# Varying a nanobody against a Bacteroides glycosyltransferase

The target, a glycosyltransferase family 2 protein from Bacteroides, or possibly one domain of it: SPLISVIVPVYNAENYVAKTIDSVLDQTYRNFELILVDDGSEDQTKDILIKYASLHSRIKLICQSNQGQNRARETGANMAAGEYLFFLDADDLIKPLTLQALVDSSDNCRSDLVVSNIFL

The starting nanobody, numbered sequentially: EVQLVESGGGLVQAGGSLRLFCAASGFTFSDYFMSWLRQAPGKRREWVALISSDGVIAYADSVKDRFTISRDNAKNTVSLQMNSLKPEDTAIYFCARLMQGGNVVNKRRADYWGQGTQVTVSS

Here is the predicted structure of the unmutated complex.
Amino acid sequence: SPLISVIVPVYNAENYVAKTIDSVLDQTYRNFELILVDDGSEDQTKDILIKYASLHSRIKLICQSNQGQNRARETGANMAAGEYLFFLDADDLIKPLTLQALVDSSDNCRSDLVVSNIFL
Amino acid sequence: EVQLVESGGGLVQAGGSLRLFCAASGFTFSDYFMSWLRQAPGKRREWVALISSDGVIAYADSVKDRFTISRDNAKNTVSLQMNSLKPEDTAIYFCARLMQGGNVVNKRRADYWGQGTQVTVSS
């Protein structure tokens, strides 16, 4: 089972980041890490992220000064141990079967080359 | 037709440097994560580095601080500067277009790669 690194750049997301995190924690596919990159939030966001990271061993929290979404994604990507990098915005939700569908579409029994519409 | 053509490989002494090049054609290059993969004799293919169209870069731990990936979207090229080479870096190096969909990329699985270029590091 491949490890999936879900990378979430976060900036001033106090009103929606909890739902996004919950949607990742609710995945039926269990072999994931969640990397939250706080990009210098000025609202209650960091407090929310700290609470989630303290409660869930699969969550890594990285804090940096504000440098923009792509720099936050890069920070997360370099900390990622997973074979898959899944970039998720802090205001997006994923359905409970999303990560399982990614793994199913990449079935190793067919070949090392995987092409899937699910990755759209 | 998608084509990826690697060049720049060769024989080098340990501690030396090489720069690999990849020329890409047949697809919208600026839309894709590009990568270098390598395969040593008797080992499975491993990921070396990746670079997105807008500059998100990541490296395998074994090459961090020694290798630098870059791309030129105007010329449709990817480069890999390899410094402080070690005998364990000996491998065939492949330029690869990583499998991706929307906001997901697979670091080890490509839908296209070239024939590869041999890098041999002697001590």

All structures and binding effects described here were computed, not measured.

## CDR2 and the CDR3 strand

Round 1 changed the binder's alanine 58 to histidine in CDR2, where the alanine rested against target Ala77 and Asn78. Carrying this mutation, the nanobody was predicted to bind far more weakly than the starting design, which remained the running best. No reliable complex emerged, perhaps because the ring was too bulky to fit beside the target helix.

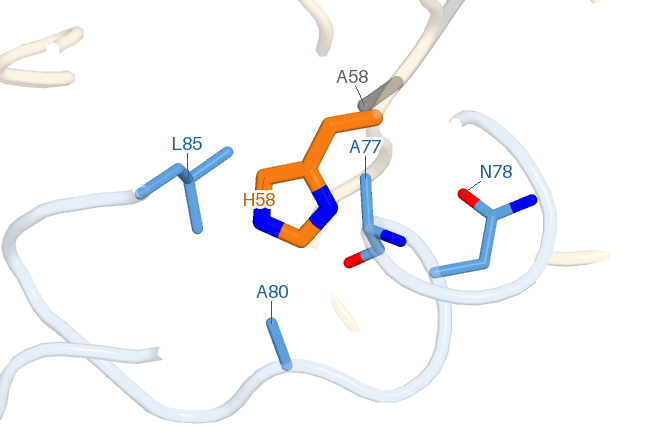
Alanine 58 to histidine near target Ala77 and Asn78, with the old side chain gray, the new one orange and target residues blue. Throughout, dashed lines are the polar contacts of just the one model drawn; some don't hold up in repeat predictions, and the text doesn't count them.

Round 2 changed lysine 107 to arginine in CDR3. The lysine hydrogen-bonded to the backbone of target Gly82 and Glu83 and lay against Glu83 and Leu85. The arginine variant, set against the running best, was a stronger predicted binder and was kept. It preserved those bonds and also reached target Ala80, where its branched guanidinium group probably helped by bonding to more of the loop's backbone.

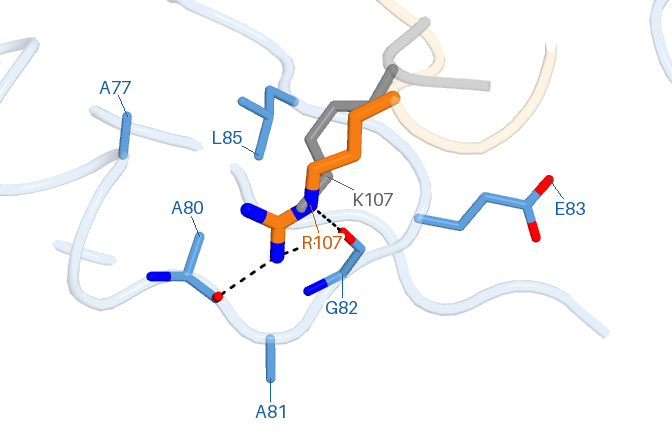
Lysine 107 to arginine, with target Ala80, Gly82 and Glu83.

Round 3 changed that loop-binding arginine 107 to valine. The calculations suggested much poorer binding, so arginine stayed. The variant could not be placed with confidence, plausibly because valine lacks the reach and the side-chain hydrogen-bond donors of lysine and arginine.

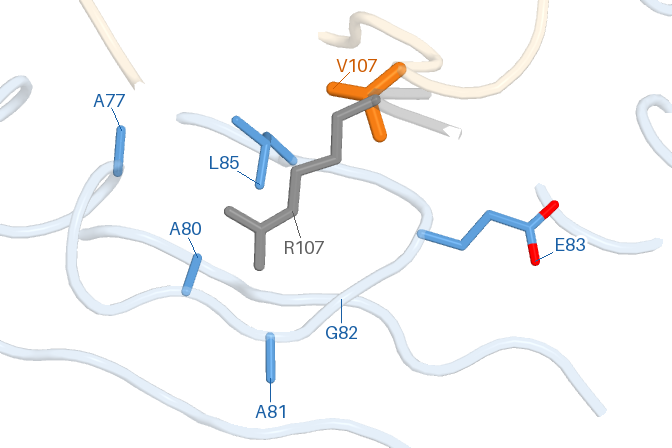
Arginine 107 to valine, with target Ala80, Gly82 and Glu83.

Round 4 changed leucine 50 to isoleucine, at a CDR2 position that grazed target Leu85. Predicted affinity decreased relative to the running best, and the mutation was dropped. Isoleucine made the same faint contact while the binder shifted, leaving the loss unexplained.

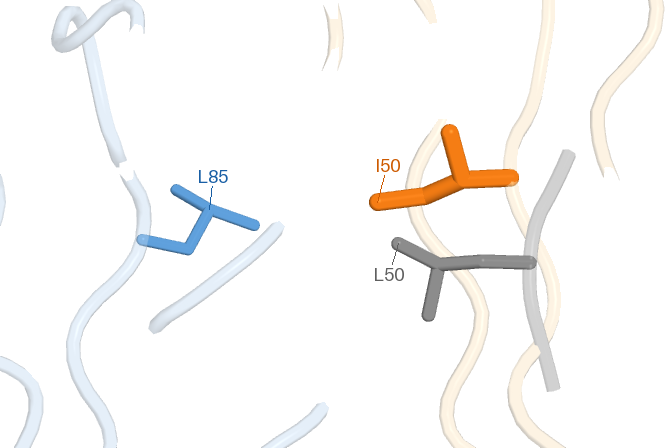
Leucine 50 to isoleucine, with target Leu85.

## CDR3 and the helix around target Leu102

Round 5 changed methionine 99 to leucine, where the running best had no stable target contact. The mutation was computed to be binding-neutral and was not kept. Leucine only brushed target Ser106 and Ser111, probably too lightly to matter.

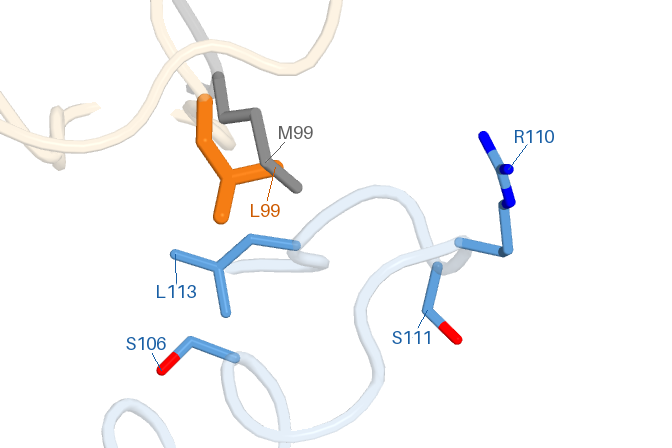
Methionine 99 to leucine, with target Ser106 and Ser111.

Round 6 combined valine 104 to isoleucine with arginine 108 to leucine. The valine sat against target Tyr84, Phe86 and Leu102, and the arginine against Glu83. Carrying both, the binder was predicted to be weaker than the running best and was set aside. Both positions kept their partners, but the binder moved: its Asn106 gained a hydrogen bond to target Tyr84, and its Arg109 lost one to target Ser106. Neither mutation could be blamed alone.

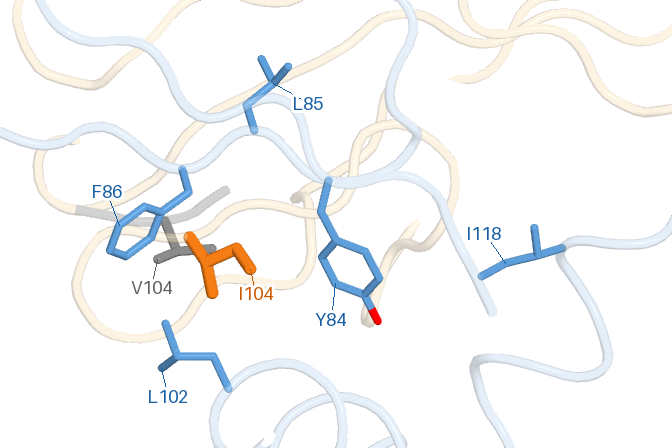
Valine 104 to isoleucine, with target Tyr84, Phe86 and Leu102.

Round 7 changed glycine 101 to isoleucine, replacing a residue with no lasting target contact. This variant was modelled as a stronger binder than the running best and took its place. Isoleucine lightly touched target Leu102 and Ser105. It may have buried a little nonpolar surface or restrained a loop that glycine left flexible.

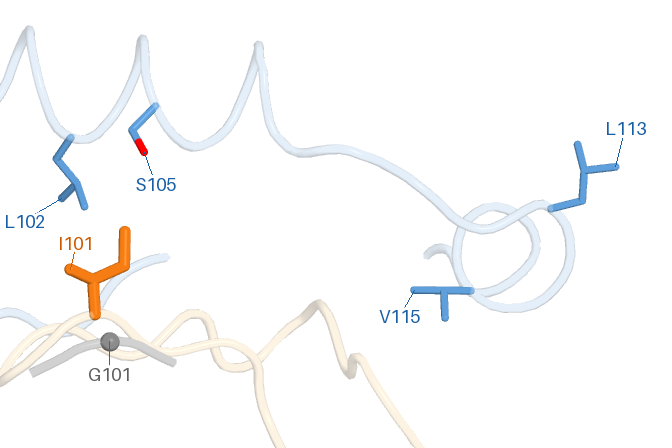
Glycine 101 to isoleucine, with target Leu102 and Ser105.

## CDR2 and the helix around target Glu74

Round 8 paired isoleucine 57 to arginine with methionine 99 to isoleucine. The backbone of Ile57 hydrogen-bonded to target Asn78, while Met99 now grazed target Cys109. The calculations suggested better binding, and both mutations were carried forward. Arg57 kept the Asn78 bond and added a backbone hydrogen bond and a salt bridge to target Glu74, whereas Ile99 had no consistent partner. Pairing opposite charges was a plausible reason, though neither mutation was tested alone.

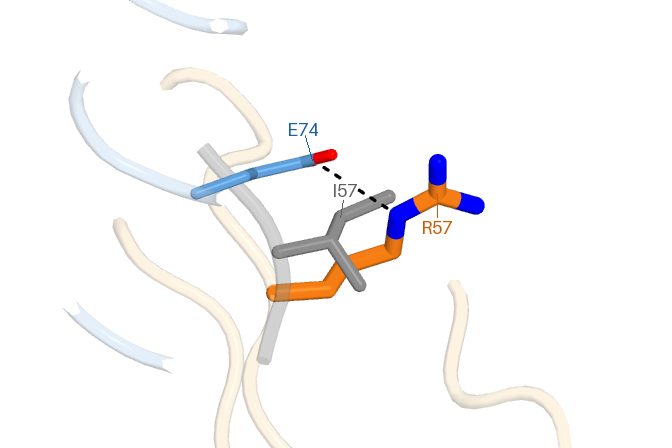
Isoleucine 57 to arginine, with target Glu74.

Round 9 changed glycine 55 to asparagine and glutamine 100 to asparagine. The glycine skimmed target Glu74, and the glutamine had no stable contact. Predicted affinity was maintained, and the running best stood. In a shifted complex, the backbone of Asn55 bonded to target Arg71 and Asn100 stayed free. Binder Arg57 and Asn103 settled against target Glu74 and Phe87 respectively, with no evident net benefit.

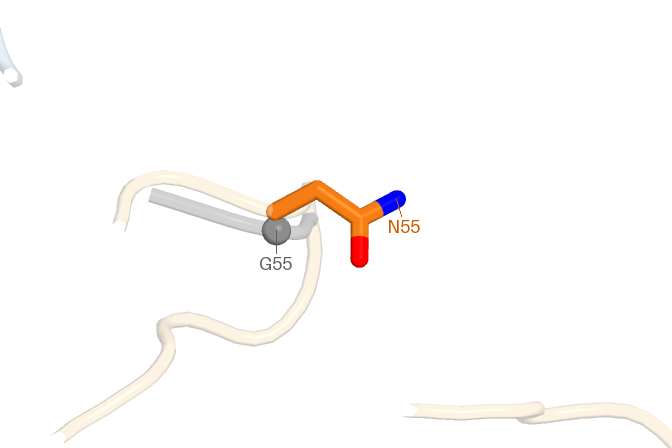
Glycine 55 to asparagine, with no target residue near enough to draw.

Round 10 changed valine 56 to isoleucine, where the valine lay against target Asn70, Arg73 and Glu74. For this binder the mutation was predicted to be neutral, so valine stayed. The binder shifted but isoleucine met the same residues, suggesting that its extra carbon found nothing new to cover.

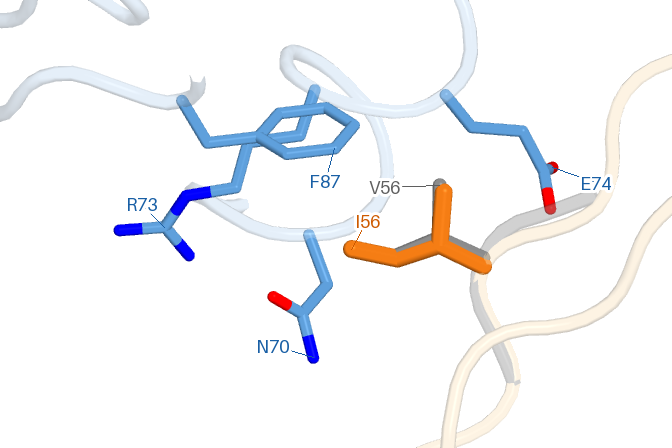
Valine 56 to isoleucine, with target Asn70, Arg73 and Glu74.

## The paired strands and the neighboring helix

Round 11 changed asparagine 103 to leucine. The asparagine held the backbone of target Phe87 through both its main chain and its side chain. Carrying leucine, the binder was expected to be weaker than the running best and was discarded. The main-chain bond survived, and binder Asn106 gained a bond to target Tyr84. The likely cost was the side-chain hydrogen bond, which leucine cannot form.

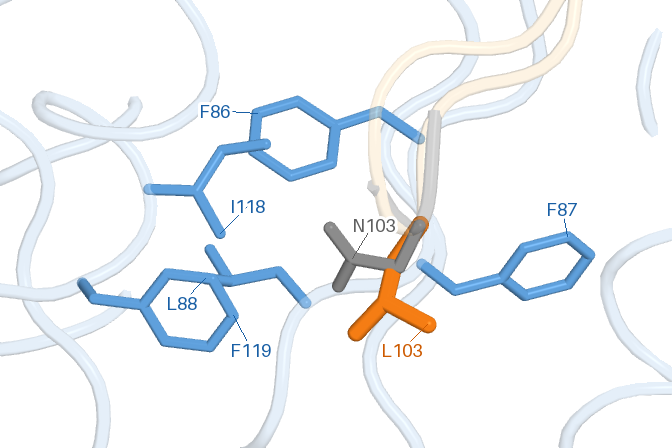
Asparagine 103 to leucine, with target Phe86 and Phe87.

Round 12 combined tyrosine 59 to asparagine with valine 105 to tyrosine. The backbone of Tyr59 bonded to target Asn78, while Val105 paired backbones with target Leu85 and leaned on it. Set against the running best, this variant was a far weaker predicted binder and was rejected. It had no dependable bound structure. Tyrosine may have crowded the paired strands, but the change at 59 could also have been responsible.

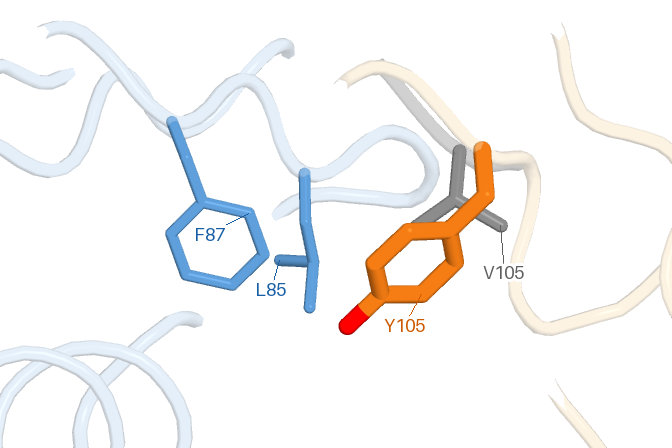
Valine 105 to tyrosine, with target Leu85 and Phe87.

Round 13 changed asparagine 106 to phenylalanine. The asparagine hydrogen-bonded to target Glu83 and nestled against Glu83 and Tyr84. Modelling suggested much poorer binding, so asparagine stayed. The ring lay against target Tyr84 and Ser106 but lost Glu83, implying that nonpolar bulk was no substitute for the polar contact.

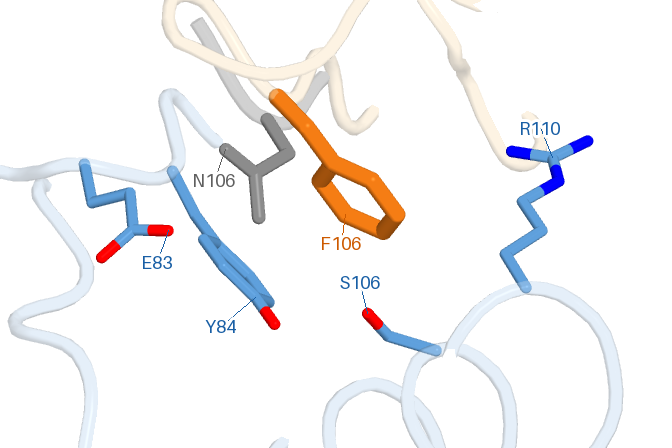
Asparagine 106 to phenylalanine, with target Glu83, Tyr84 and Ser106.

Round 14 changed alanine 58 to valine, with the alanine now resting on target Ala77 alone. Computed affinity held level with the running best, which was retained. Valine touched target Asn78 as well, so the site apparently had room for a modest enlargement, though not for histidine.

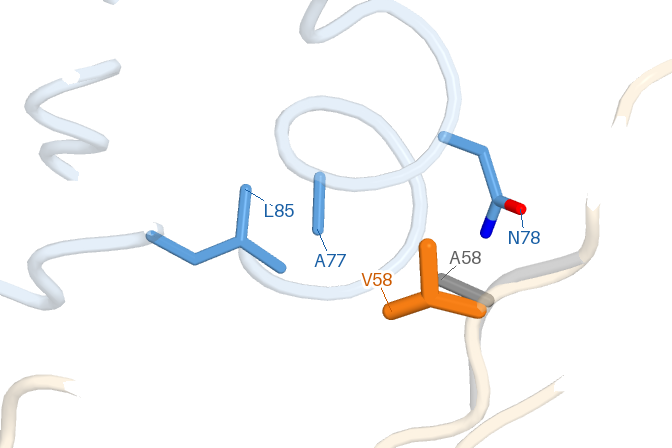
Alanine 58 to valine, with target Ala77 and Asn78.

Round 15 paired arginine 57 to proline with arginine 108 to alanine. Arg57 made the salt bridge to target Glu74 and backbone bonds to Glu74 and Asn78, while Arg108 lay against target Glu83. Together the mutations greatly hindered predicted binding and were dropped. Proline merely rested on Glu74, and alanine still touched Glu83. As the binder moved, its Asn103 met target Phe86 and its Asn106 bonded to target Tyr84. Proline's lack of both a charge and a backbone NH could explain the loss, though alanine may have contributed.

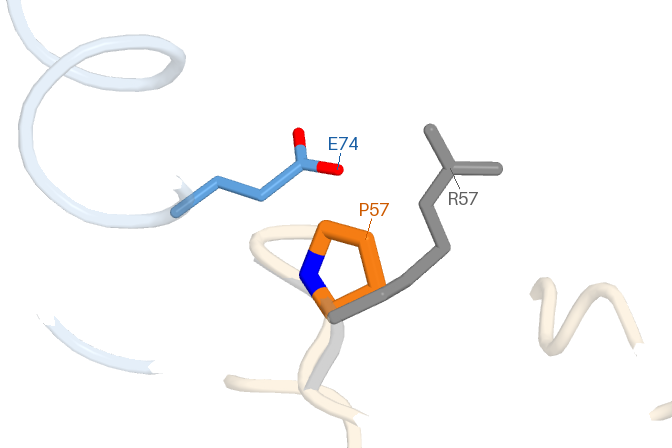
Arginine 57 to proline, with target Glu74.

## The nonpolar patch and the strands beside it

Round 16 changed valine 104 to methionine, where the valine then touched target Phe86 and Leu102. Carrying methionine, the binder was predicted to be stronger and became the running best. The side chain also reached target Tyr84 and Val103. The binder shifted, bringing its framework Leu37 onto target Leu113 and Val115, and its Arg44 onto target Ser116. A long, flexible chain probably fitted this patch better than a short, branched one.

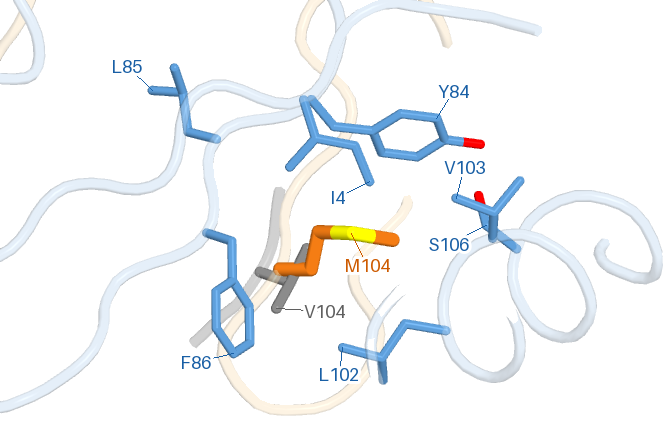
Valine 104 to methionine, with target Tyr84, Phe86, Leu102 and Val103.

Round 17 changed arginine 108 to histidine. By now the arginine formed a salt bridge with target Glu83, bonded to the backbone of Val115, and touched both residues and Ile118. The histidine variant was an equivalent predicted binder and was not adopted. It kept only the Glu83 packing and the backbone pairing with Val115. Binder Trp47 also lost its bond to target Asn117, and binder Arg109 let go of target Cys109 and Ser111. The contacts did not explain why these losses cost so little.

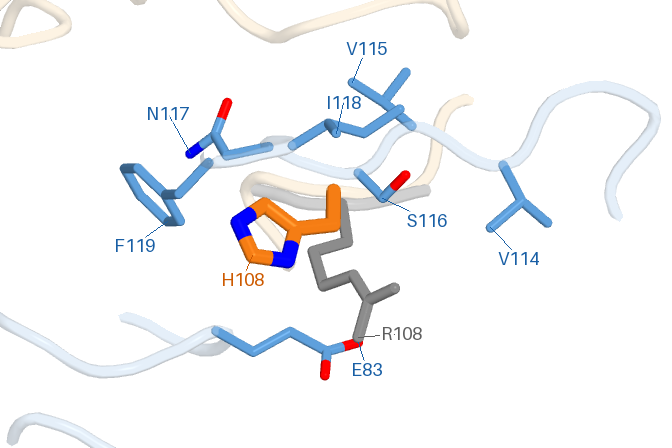
Arginine 108 to histidine, with target Glu83, Val115 and Ile118.

Round 18 combined valine 56 to leucine with valine 105 to threonine. Val56 touched target Asn70, Arg73, Glu74 and Phe87, while Val105 paired with and leaned on target Leu85. The calculations suggested far poorer binding, and neither mutation was kept. Leucine lost Asn70, and threonine retained only its backbone bond. The binder moved, undoing its Leu37 and Arg44 contacts and placing its Trp113 on target Asn117 and its Arg109 against the like-charged target Arg110. A hydroxyl beside nonpolar Leu85 may have been unfavorable, but the mutations were not separated.

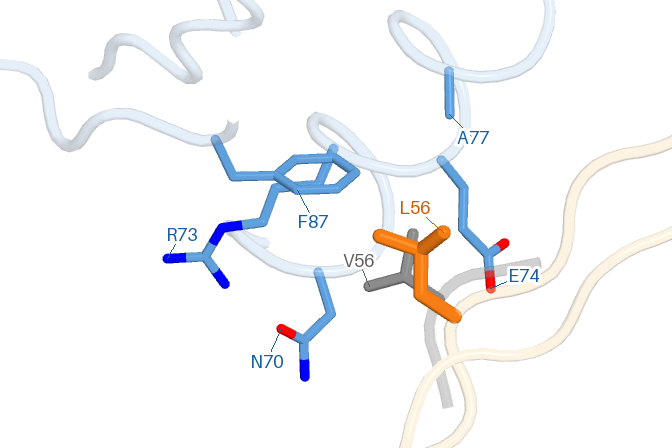
Valine 56 to leucine, with target Asn70, Arg73, Glu74 and Phe87.

## The whole interface

The overall best design came from round 16 and was predicted to bind far better than the start. It carried isoleucine 57 to arginine, methionine 99 to isoleucine, glycine 101 to isoleucine, valine 104 to methionine and lysine 107 to arginine.

Its sequence: EVQLVESGGGLVQAGGSLRLFCAASGFTFSDYFMSWLRQAPGKRREWVALISSDGVRAYADSVKDRFTISRDNAKNTVSLQMNSLKPEDTAIYFCARLIQIGNMVNRRRADYWGQGTQVTVSS

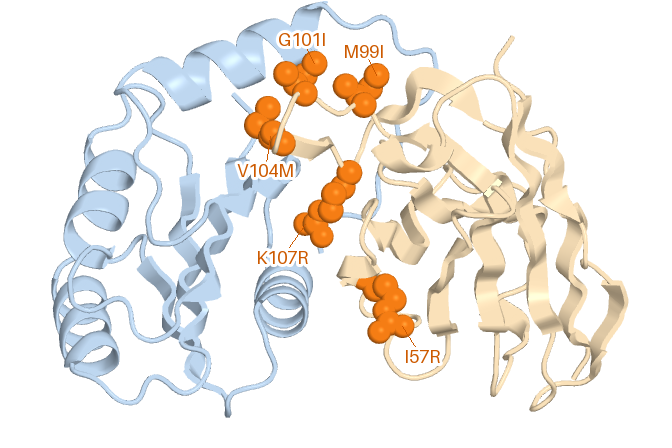
The final complex, with the target pale blue, the binder pale orange and side chains that differ from the start as orange spheres.

The predictions favored a binder whose CDR3 residues 103 to 107 paired with the target backbone from Glu83 to Phe87. Along this strand they preferred hydrogen-bonding asparagines at 103 and 106, a flexible nonpolar methionine at 104 and a far-reaching arginine at 107, with isoleucine nearby at 101. In CDR2 they accepted valine or isoleucine at 56 and a small residue at 58. Support for valine at 105, and for arginine at 57 opposite target Glu74, came only from paired mutations.

They argued against histidine at 58, isoleucine at 50, and nonpolar replacements for the hydrogen-bonding side chains at 103, 106 and 107. Less certainly, they also disfavored proline at 57 and a bulky or polar residue at 105.